A tryptophan on one of the target's helices lay among the binder's hydrophobic side chains in the starting model, with tyrosines and prolines nearby. The target was an SCP domain-containing protein from Cyanophyceae, and its partner was an 83-residue minibinder. All structures here were modelled, and every shift in binding came from computation rather than experiment.

Target sequence: MAKLVNRYRANHDLPKIPLSKALTIVGNRHVRDLYKHDGLNGSLHSWSDAPYDAKNPDTYPAMWEAPQRLKTGYPGNGYENAYGASGFPVTPKGAFQAWKNSPPHNAVMLNEGIWANISWNALGIGIHKGFAVLWFGGESDPTGKPARES

Starting binder: QLRRFSDEELRRLLEEFEERFEEEMRERFPEMPKFFRRMLRSFKKSFSPKSFRESLRSSSSSKQGATGWNPPFEMFKEFLERR

Predicted complex (target, then binder):
Amino acid sequence: MAKLVNRYRANHDLPKIPLSKALTIVGNRHVRDLYKHDGLNGSLHSWSDAPYDAKNPDTYPAMWEAPQRLKTGYPGNGYENAYGASGFPVTPKGAFQAWKNSPPHNAVMLNEGIWANISWNALGIGIHKGFAVLWFGGESDPTGKPARES
Amino acid sequence: QLRRFSDEELRRLLEEFEERFEEEMRERFPEMPKFFRRMLRSFKKSFSPKSFRESLRSSSSSKQGATGWNPPFEMFKEFLERR
């Protein structure tokens, strides 16, 4: 999944995003929490202990503070692309194509639209059962890179 | 369902929305004024009534699909629903 994102960015003359151990912990925990709680009724940016509602800005920190809330050592906010598939497991290519074909998710990967003035310096991933996530951060990850990307 | 707004009405309502968005984000997140102001500016730059209506149709909920974080889009949609 991370290689697909960085190859896609390279094809658009964008720098590769360094892989983040801390944001990958966030991604792995989030997809498992979503699976354990039946996708939280389709609220894919929610955590079982930190609900998110796109219509309520007071809930936005439930997403962007997740790296700090989980005590990962990541020094900044994280921002998520999420994918859910009912009744079958998700594949890395399937999730990537879904994000590429969705304008707001494509914009995160390519620093377009509302993200045009942001540089990404940390990329995390999670994939588990019917869920896949990407985590983007503007700060470098001082805790290192993940042991394995998949 | 959203009211049917003309292209001109959508552009006017987006101008009214700008002040509300900046006020709400400044009040809730005073440590991030540049982040949300830049986000709104980029949203407005890419805005067209056609693309907005297309995004409303594609944002219908589904058990299969992607979800991302787009506060100006979601808040403008809510702003219009309350009109």

That tryptophan, the target's W64, was met by binder residues F29, M32, F36 and W69. The binder's first helix lay against target P57 and D58, its second against I114, and its fourth along A54 to Y60, while a long loop reached H105. Each variant was compared with the reference, meaning the best design up to that point.

## Variant 1: S55→M + N70→F

This pair of swaps was predicted to be deleterious. In the binder's third helix, S55 had made no steady contact, whereas methionine reached target P104. At loop position 70, phenylalanine kept asparagine's contact with target I114 and also touched P104, and binder W69 gained a backbone hydrogen bond to target H45. These added contacts did not explain the decline, and the starting design remained the reference.

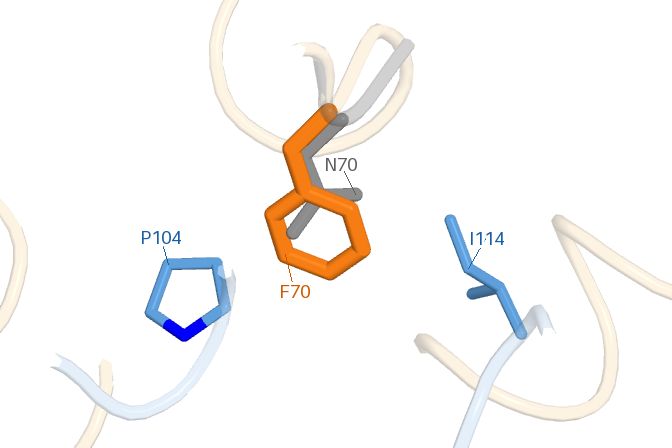
N70→F beside target P104 and I114, with the old side chain in gray, the new one in orange and target residues in blue. In every panel, a dashed line is a polar contact in that particular model; some don't hold up in repeat predictions, and the text doesn't count them.

## Variant 2: S42→N + A66→D

Together, S42→N and A66→D were predicted to be beneficial. In the second helix, asparagine still rested on target I114 but traded serine's hydrogen bond to the G113 backbone for one to the A116 backbone, which its longer reach may have suited. In the loop, alanine had packed against target H105, while aspartate only grazed G42, L44 and H105.

Binder G65 and T67 lost their backbone bonds to target G84 and A82, and binder F35 left I118. Neither swap could be credited alone, and both entered the new reference.

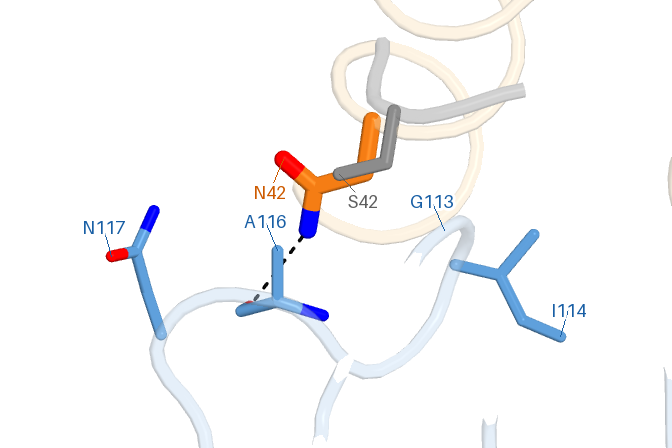
S42→N with target G113, I114, A116 and N117.

## Variant 3: F35→Y

The prediction for F35→Y was strongly deleterious. From the second helix, phenylalanine had packed against target Y79 and W115. With tyrosine, the binder could not be placed reliably, so there were no new contacts to compare. One possible reason was that the added hydroxyl found neither room nor a polar partner among those rings. F35 was kept.

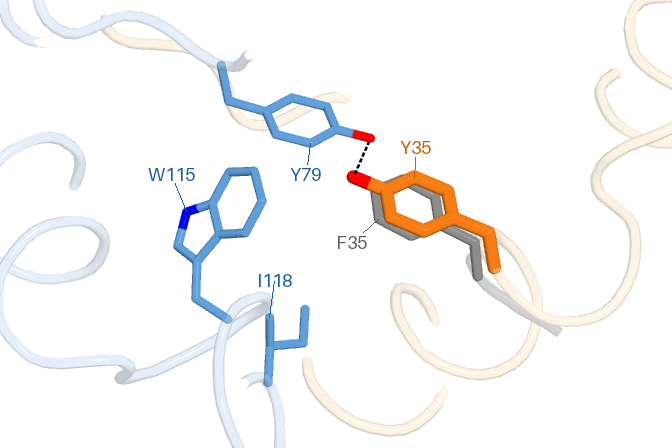
F35→Y with target Y79, W115 and I118.

## Variant 4: W69→F

Shrinking this loop residue with W69→F was predicted to be beneficial. Phenylalanine touched the same target residues as tryptophan had: Y52, Y60, M63, W64, Y79 and W115. The contacts therefore gave no direct explanation, though a smaller ring may have settled more easily into this largely aromatic pocket. F69 was carried forward.

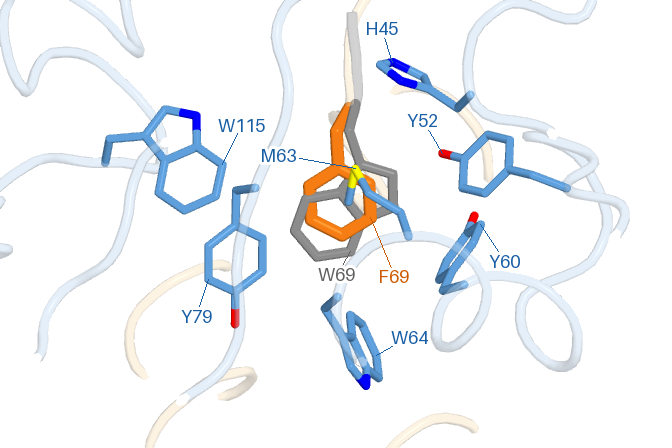
W69→F among target H45, Y52, Y60, M63, W64, Y79 and W115.

## Variant 5: R28→G

R28→G came out as deleterious in the prediction. Arginine, in the first helix, had lain against target P57 and formed a salt bridge with D58, and glycine did neither. Losing a side chain that offered both a nonpolar stem and a positive tip was the likely cause, perhaps compounded by glycine's tendency to loosen helices. The reference kept R28.

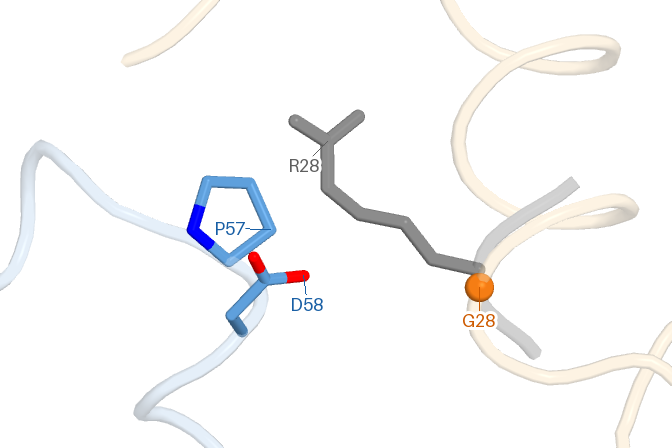
R28→G beside target P57 and D58.

## Variant 6: M25→W + R28→Q

A strongly deleterious effect was predicted for M25→W + R28→Q, both in the first helix. Methionine had packed against target P57, but tryptophan touched W64 instead. Glutamine stayed on P57 and hydrogen-bonded to D58, though without a charge it could not form the salt bridge. The bulkier residue, the lost charge or both could have been responsible, and the pair was dropped.

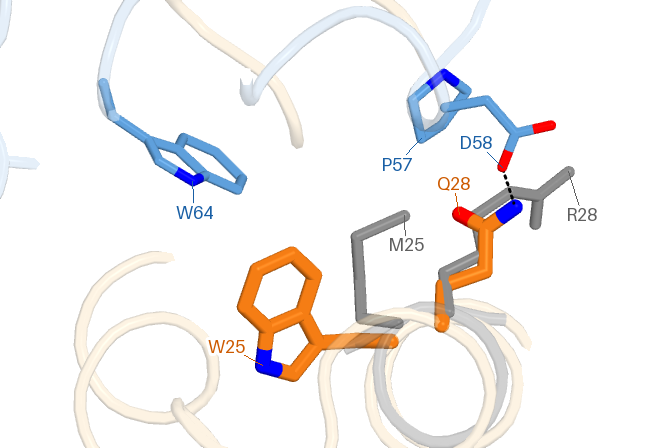
M25→W + R28→Q with target P57, D58 and W64.

## Variant 7: E74→D + E78→L

These swaps in the fourth helix were predicted to be neutral. Aspartate touched target A54 just as the longer glutamate had. Binder E78, which formed a salt bridge with target K55 in the starting model, only brushed it in the reference, and leucine did likewise. There was apparently little left for that charge to contribute. The reference was unchanged.

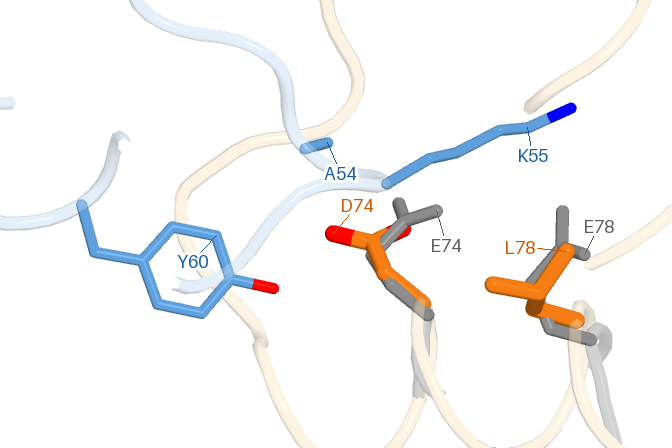
E74→D + E78→L near target A54, K55 and Y60.

## Variant 8: R28→S + Q64→M

Combining R28→S with Q64→M was predicted to be deleterious. Serine gave up the P57 packing and the salt bridge, hardly reaching target D58. In the binder's loop, methionine extended glutamine's contact with target Y83 to A98, S102 and H105, while binder G68 lost its backbone bond to H105. The result resembled R28→G, suggesting that broader loop packing did not make up for the arginine. Neither swap was kept.

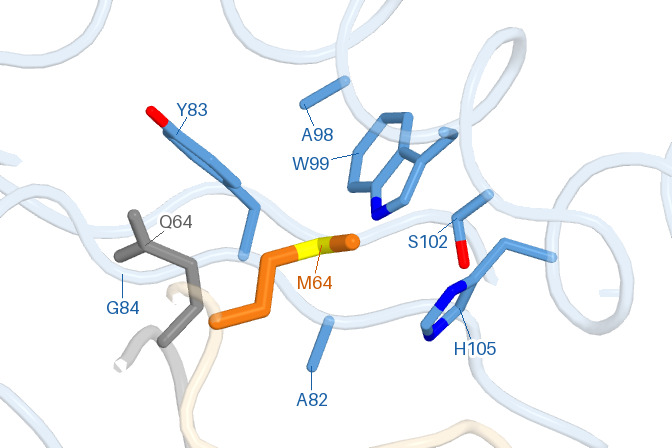
Q64→M with target A82, Y83, G84, A98, W99, S102 and H105.

## Variant 9: E74→L + M75→Y

The modelled effect of E74→L + M75→Y was strongly deleterious. Locally little changed, as leucine still touched target A54 and tyrosine still touched P57. Farther off, binder F69 lost target Y52, and binder G68 lost its bond to H105. A rigid ring at position 75 may have shifted the fourth helix and the loop before it, but the leucine could not be ruled out. The reference stood.

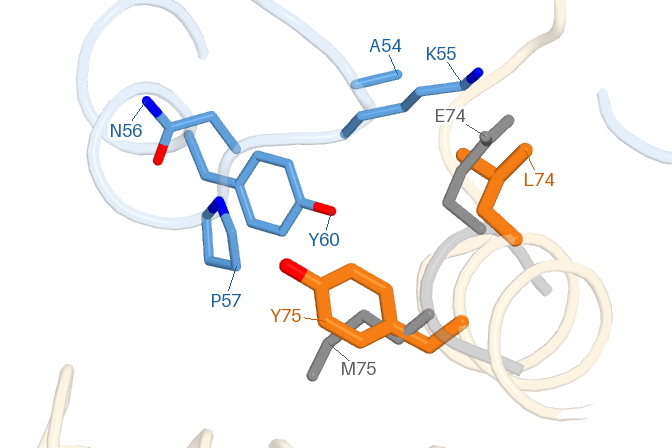
E74→L + M75→Y along target A54, K55, N56, P57 and Y60.

## Variant 10: G68→S

For G68→S, the prediction was neutral. Glycine's backbone hydrogen bond to target H105 gave way to serine packing against P104 and H105, and binder D66 lost touch with target H45. The loop seemed to tolerate this exchange, so losing the H105 bond was probably not enough to explain the previous two declines. Glycine stayed.

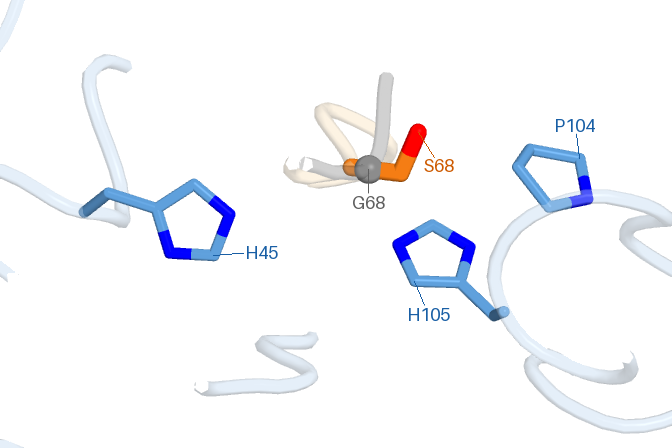
G68→S near target H45, P104 and H105.

## Variant 11: R28→A + Q64→R

This combination was predicted to be strongly deleterious. Alanine at binder position 28 lost P57 and scarcely touched D58. Arginine at binder position 64 left target Y83 and only skimmed G42 and L44. Binder F29 gained target Y60 while F35 lost W115, hinting at a shifted pose. Because alanine favors helices, the result fitted the idea that R28 mattered for its contacts, although Q64→R may have shared the blame. Both swaps were discarded.

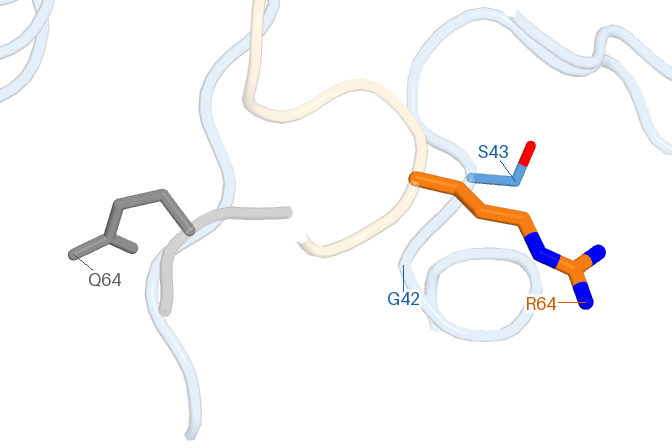
Q64→R near target G42 and S43, with the old binder laid onto the new pose.

## Variant 12: F43→Y + M75→R

F43→Y + M75→R was predicted to be beneficial. In the second helix, tyrosine preserved phenylalanine's packing on target I114. In the fourth, arginine kept methionine's contact with P57 and added a hydrogen bond to the backbone of target K55. A flexible stem with a hydrogen-bonding tip plausibly suited a proline lying near an available backbone carbonyl. The swaps were not tested separately, and both joined the reference.

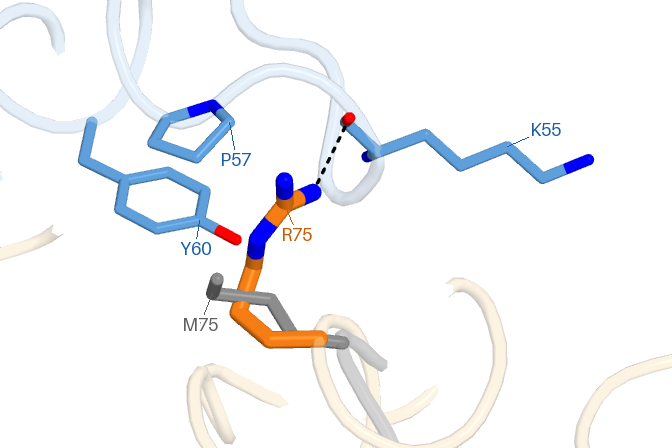
M75→R with target K55, P57 and Y60.

## Variant 13: K34→D + S55→M

The pair K34→D + S55→M was neutral in the prediction. Position 34 in the second helix had no steady target contact with either charge. Binder M55 again reached target P104, and binder D66 picked up L44, without apparent benefit. The reference did not change.

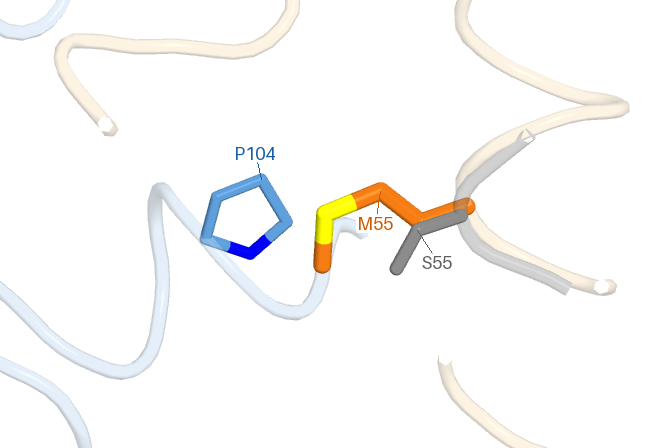
S55→M beside target P104.

## Variant 14: S55→M + S62→E

A neutral outcome was also predicted for S55→M + S62→E. Methionine touched target P104, while binder loop position 62 stayed clear of the target as either serine or glutamate. With M55 tolerated in both pairings, N70→F became the likelier cause of the decline in variant 1, although the reference had changed since then. Neither swap was adopted.

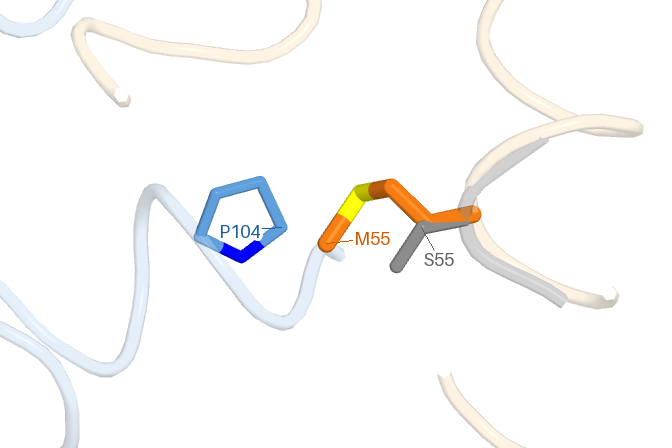
S55→M and the neighboring target residue P104.

## Variant 15: F69→Q

Replacing the ring through F69→Q was predicted to be strongly deleterious. Glutamine kept target M63 and W115, touched V108, and hydrogen-bonded to N81 and the E80 backbone, but lost Y52, Y60, W64 and Y79. Binder K63 and Q64 gained hydrogen bonds to the target backbone at G84 and A98, while binder N42 and D66 lost packing on A116 and H45. The new polar bonds apparently could not replace a ring in this aromatic pocket, so F69 stayed.

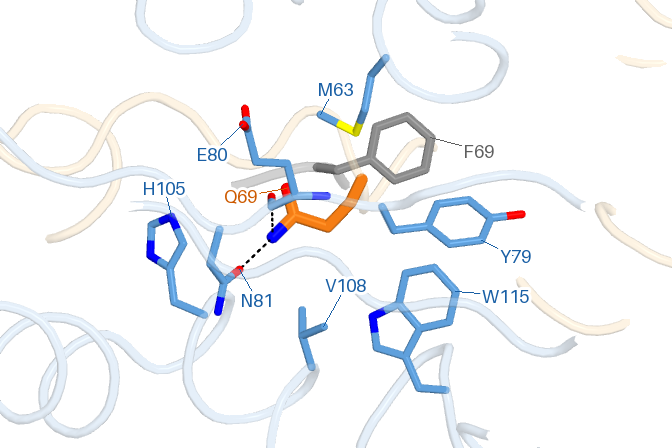
F69→Q with target M63, Y79, E80, N81, H105, V108 and W115.

## Variant 16: S48→T + S62→E

These loop swaps were predicted to be neutral. Neither binder position made steady contact with the target before or after, which probably explained why an extra methyl group and a negative charge mattered so little. The reference kept both serines.

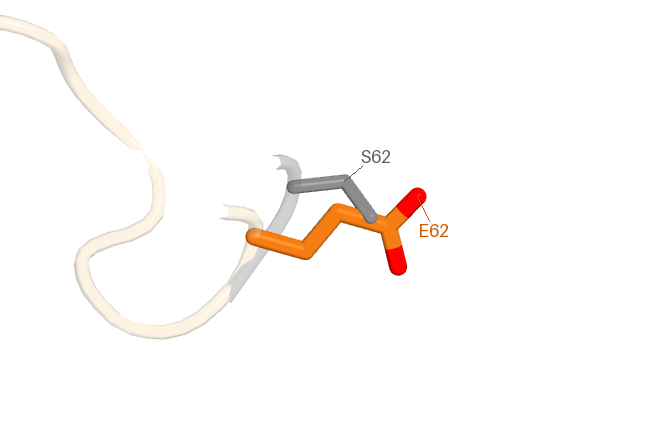
S62→E, with no target residue close enough to be drawn.

## Variant 17: G65→Q

The computed effect of G65→Q was neutral. In the binder's loop, glycine had only grazed target G42 and L44, whereas glutamine packed against Y83, A98 and H105. The contacts did not reveal why this brought no gain, though fixing a flexible side chain in place can offset the benefit of packing. The swap was not kept.

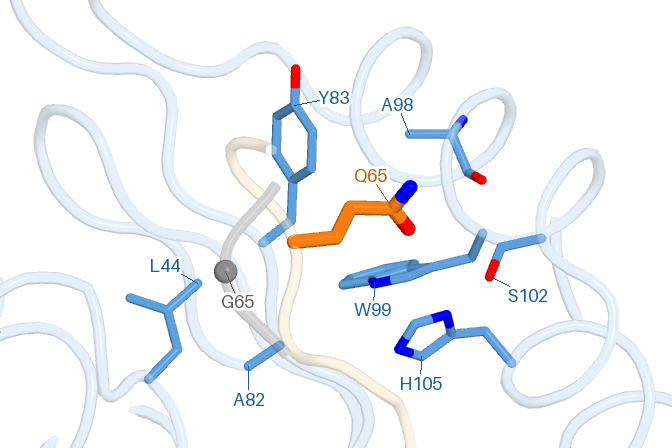
G65→Q with target L44, A82, Y83, A98, W99, S102 and H105.

## The resulting design

Variant 12 was the best overall, carrying S42→N + F43→Y + A66→D + W69→F + M75→R. Its interface was modelled with confidence, and it was predicted to bind far better than the starting design.

Final binder: QLRRFSDEELRRLLEEFEERFEEEMRERFPEMPKFFRRMLRNYKKSFSPKSFRESLRSSSSSKQGDTGFNPPFERFKEFLERR

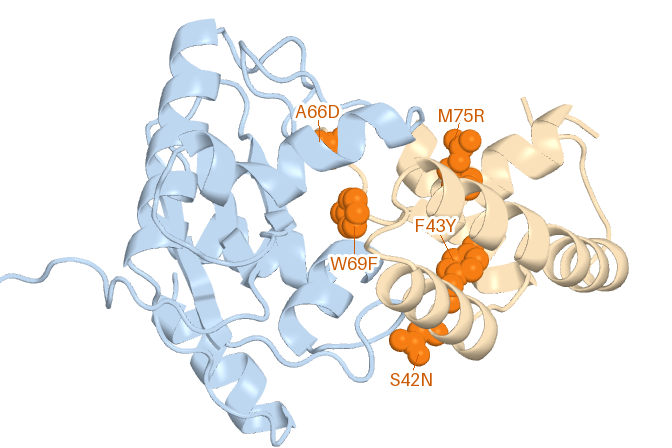
The whole final complex, with the target in pale blue, the binder in pale orange and the side chains that differ from the start as orange spheres.

## What the target wanted

The predictions favored a hydrophobic center. At binder position 69, facing target Y52, Y60, M63, W64, Y79 and W115, phenylalanine did better than tryptophan and far better than glutamine. Position 35 also favored phenylalanine, against target Y79 and W115. Binder F29, M32 and F36 covered target W64, and M39 covered I114, though none of these was varied.

Around that center, the predictions favored side chains that both packed and made a polar bond. Binder R28 joined target P57 and D58, and every variant lacking it fared worse. R75 reached the target's K55 backbone and N42 its A116 backbone, but these were supported only in pairs, with Y43 and D66 respectively.

The predictions argued against polar groups at 35 or 69 and against removing R28. Paired swaps also advised caution with large rings at 25, 70 and 75. Extra contacts near target P104, Y83 and A98 brought no predicted gain, and neither did swaps at positions clear of the target.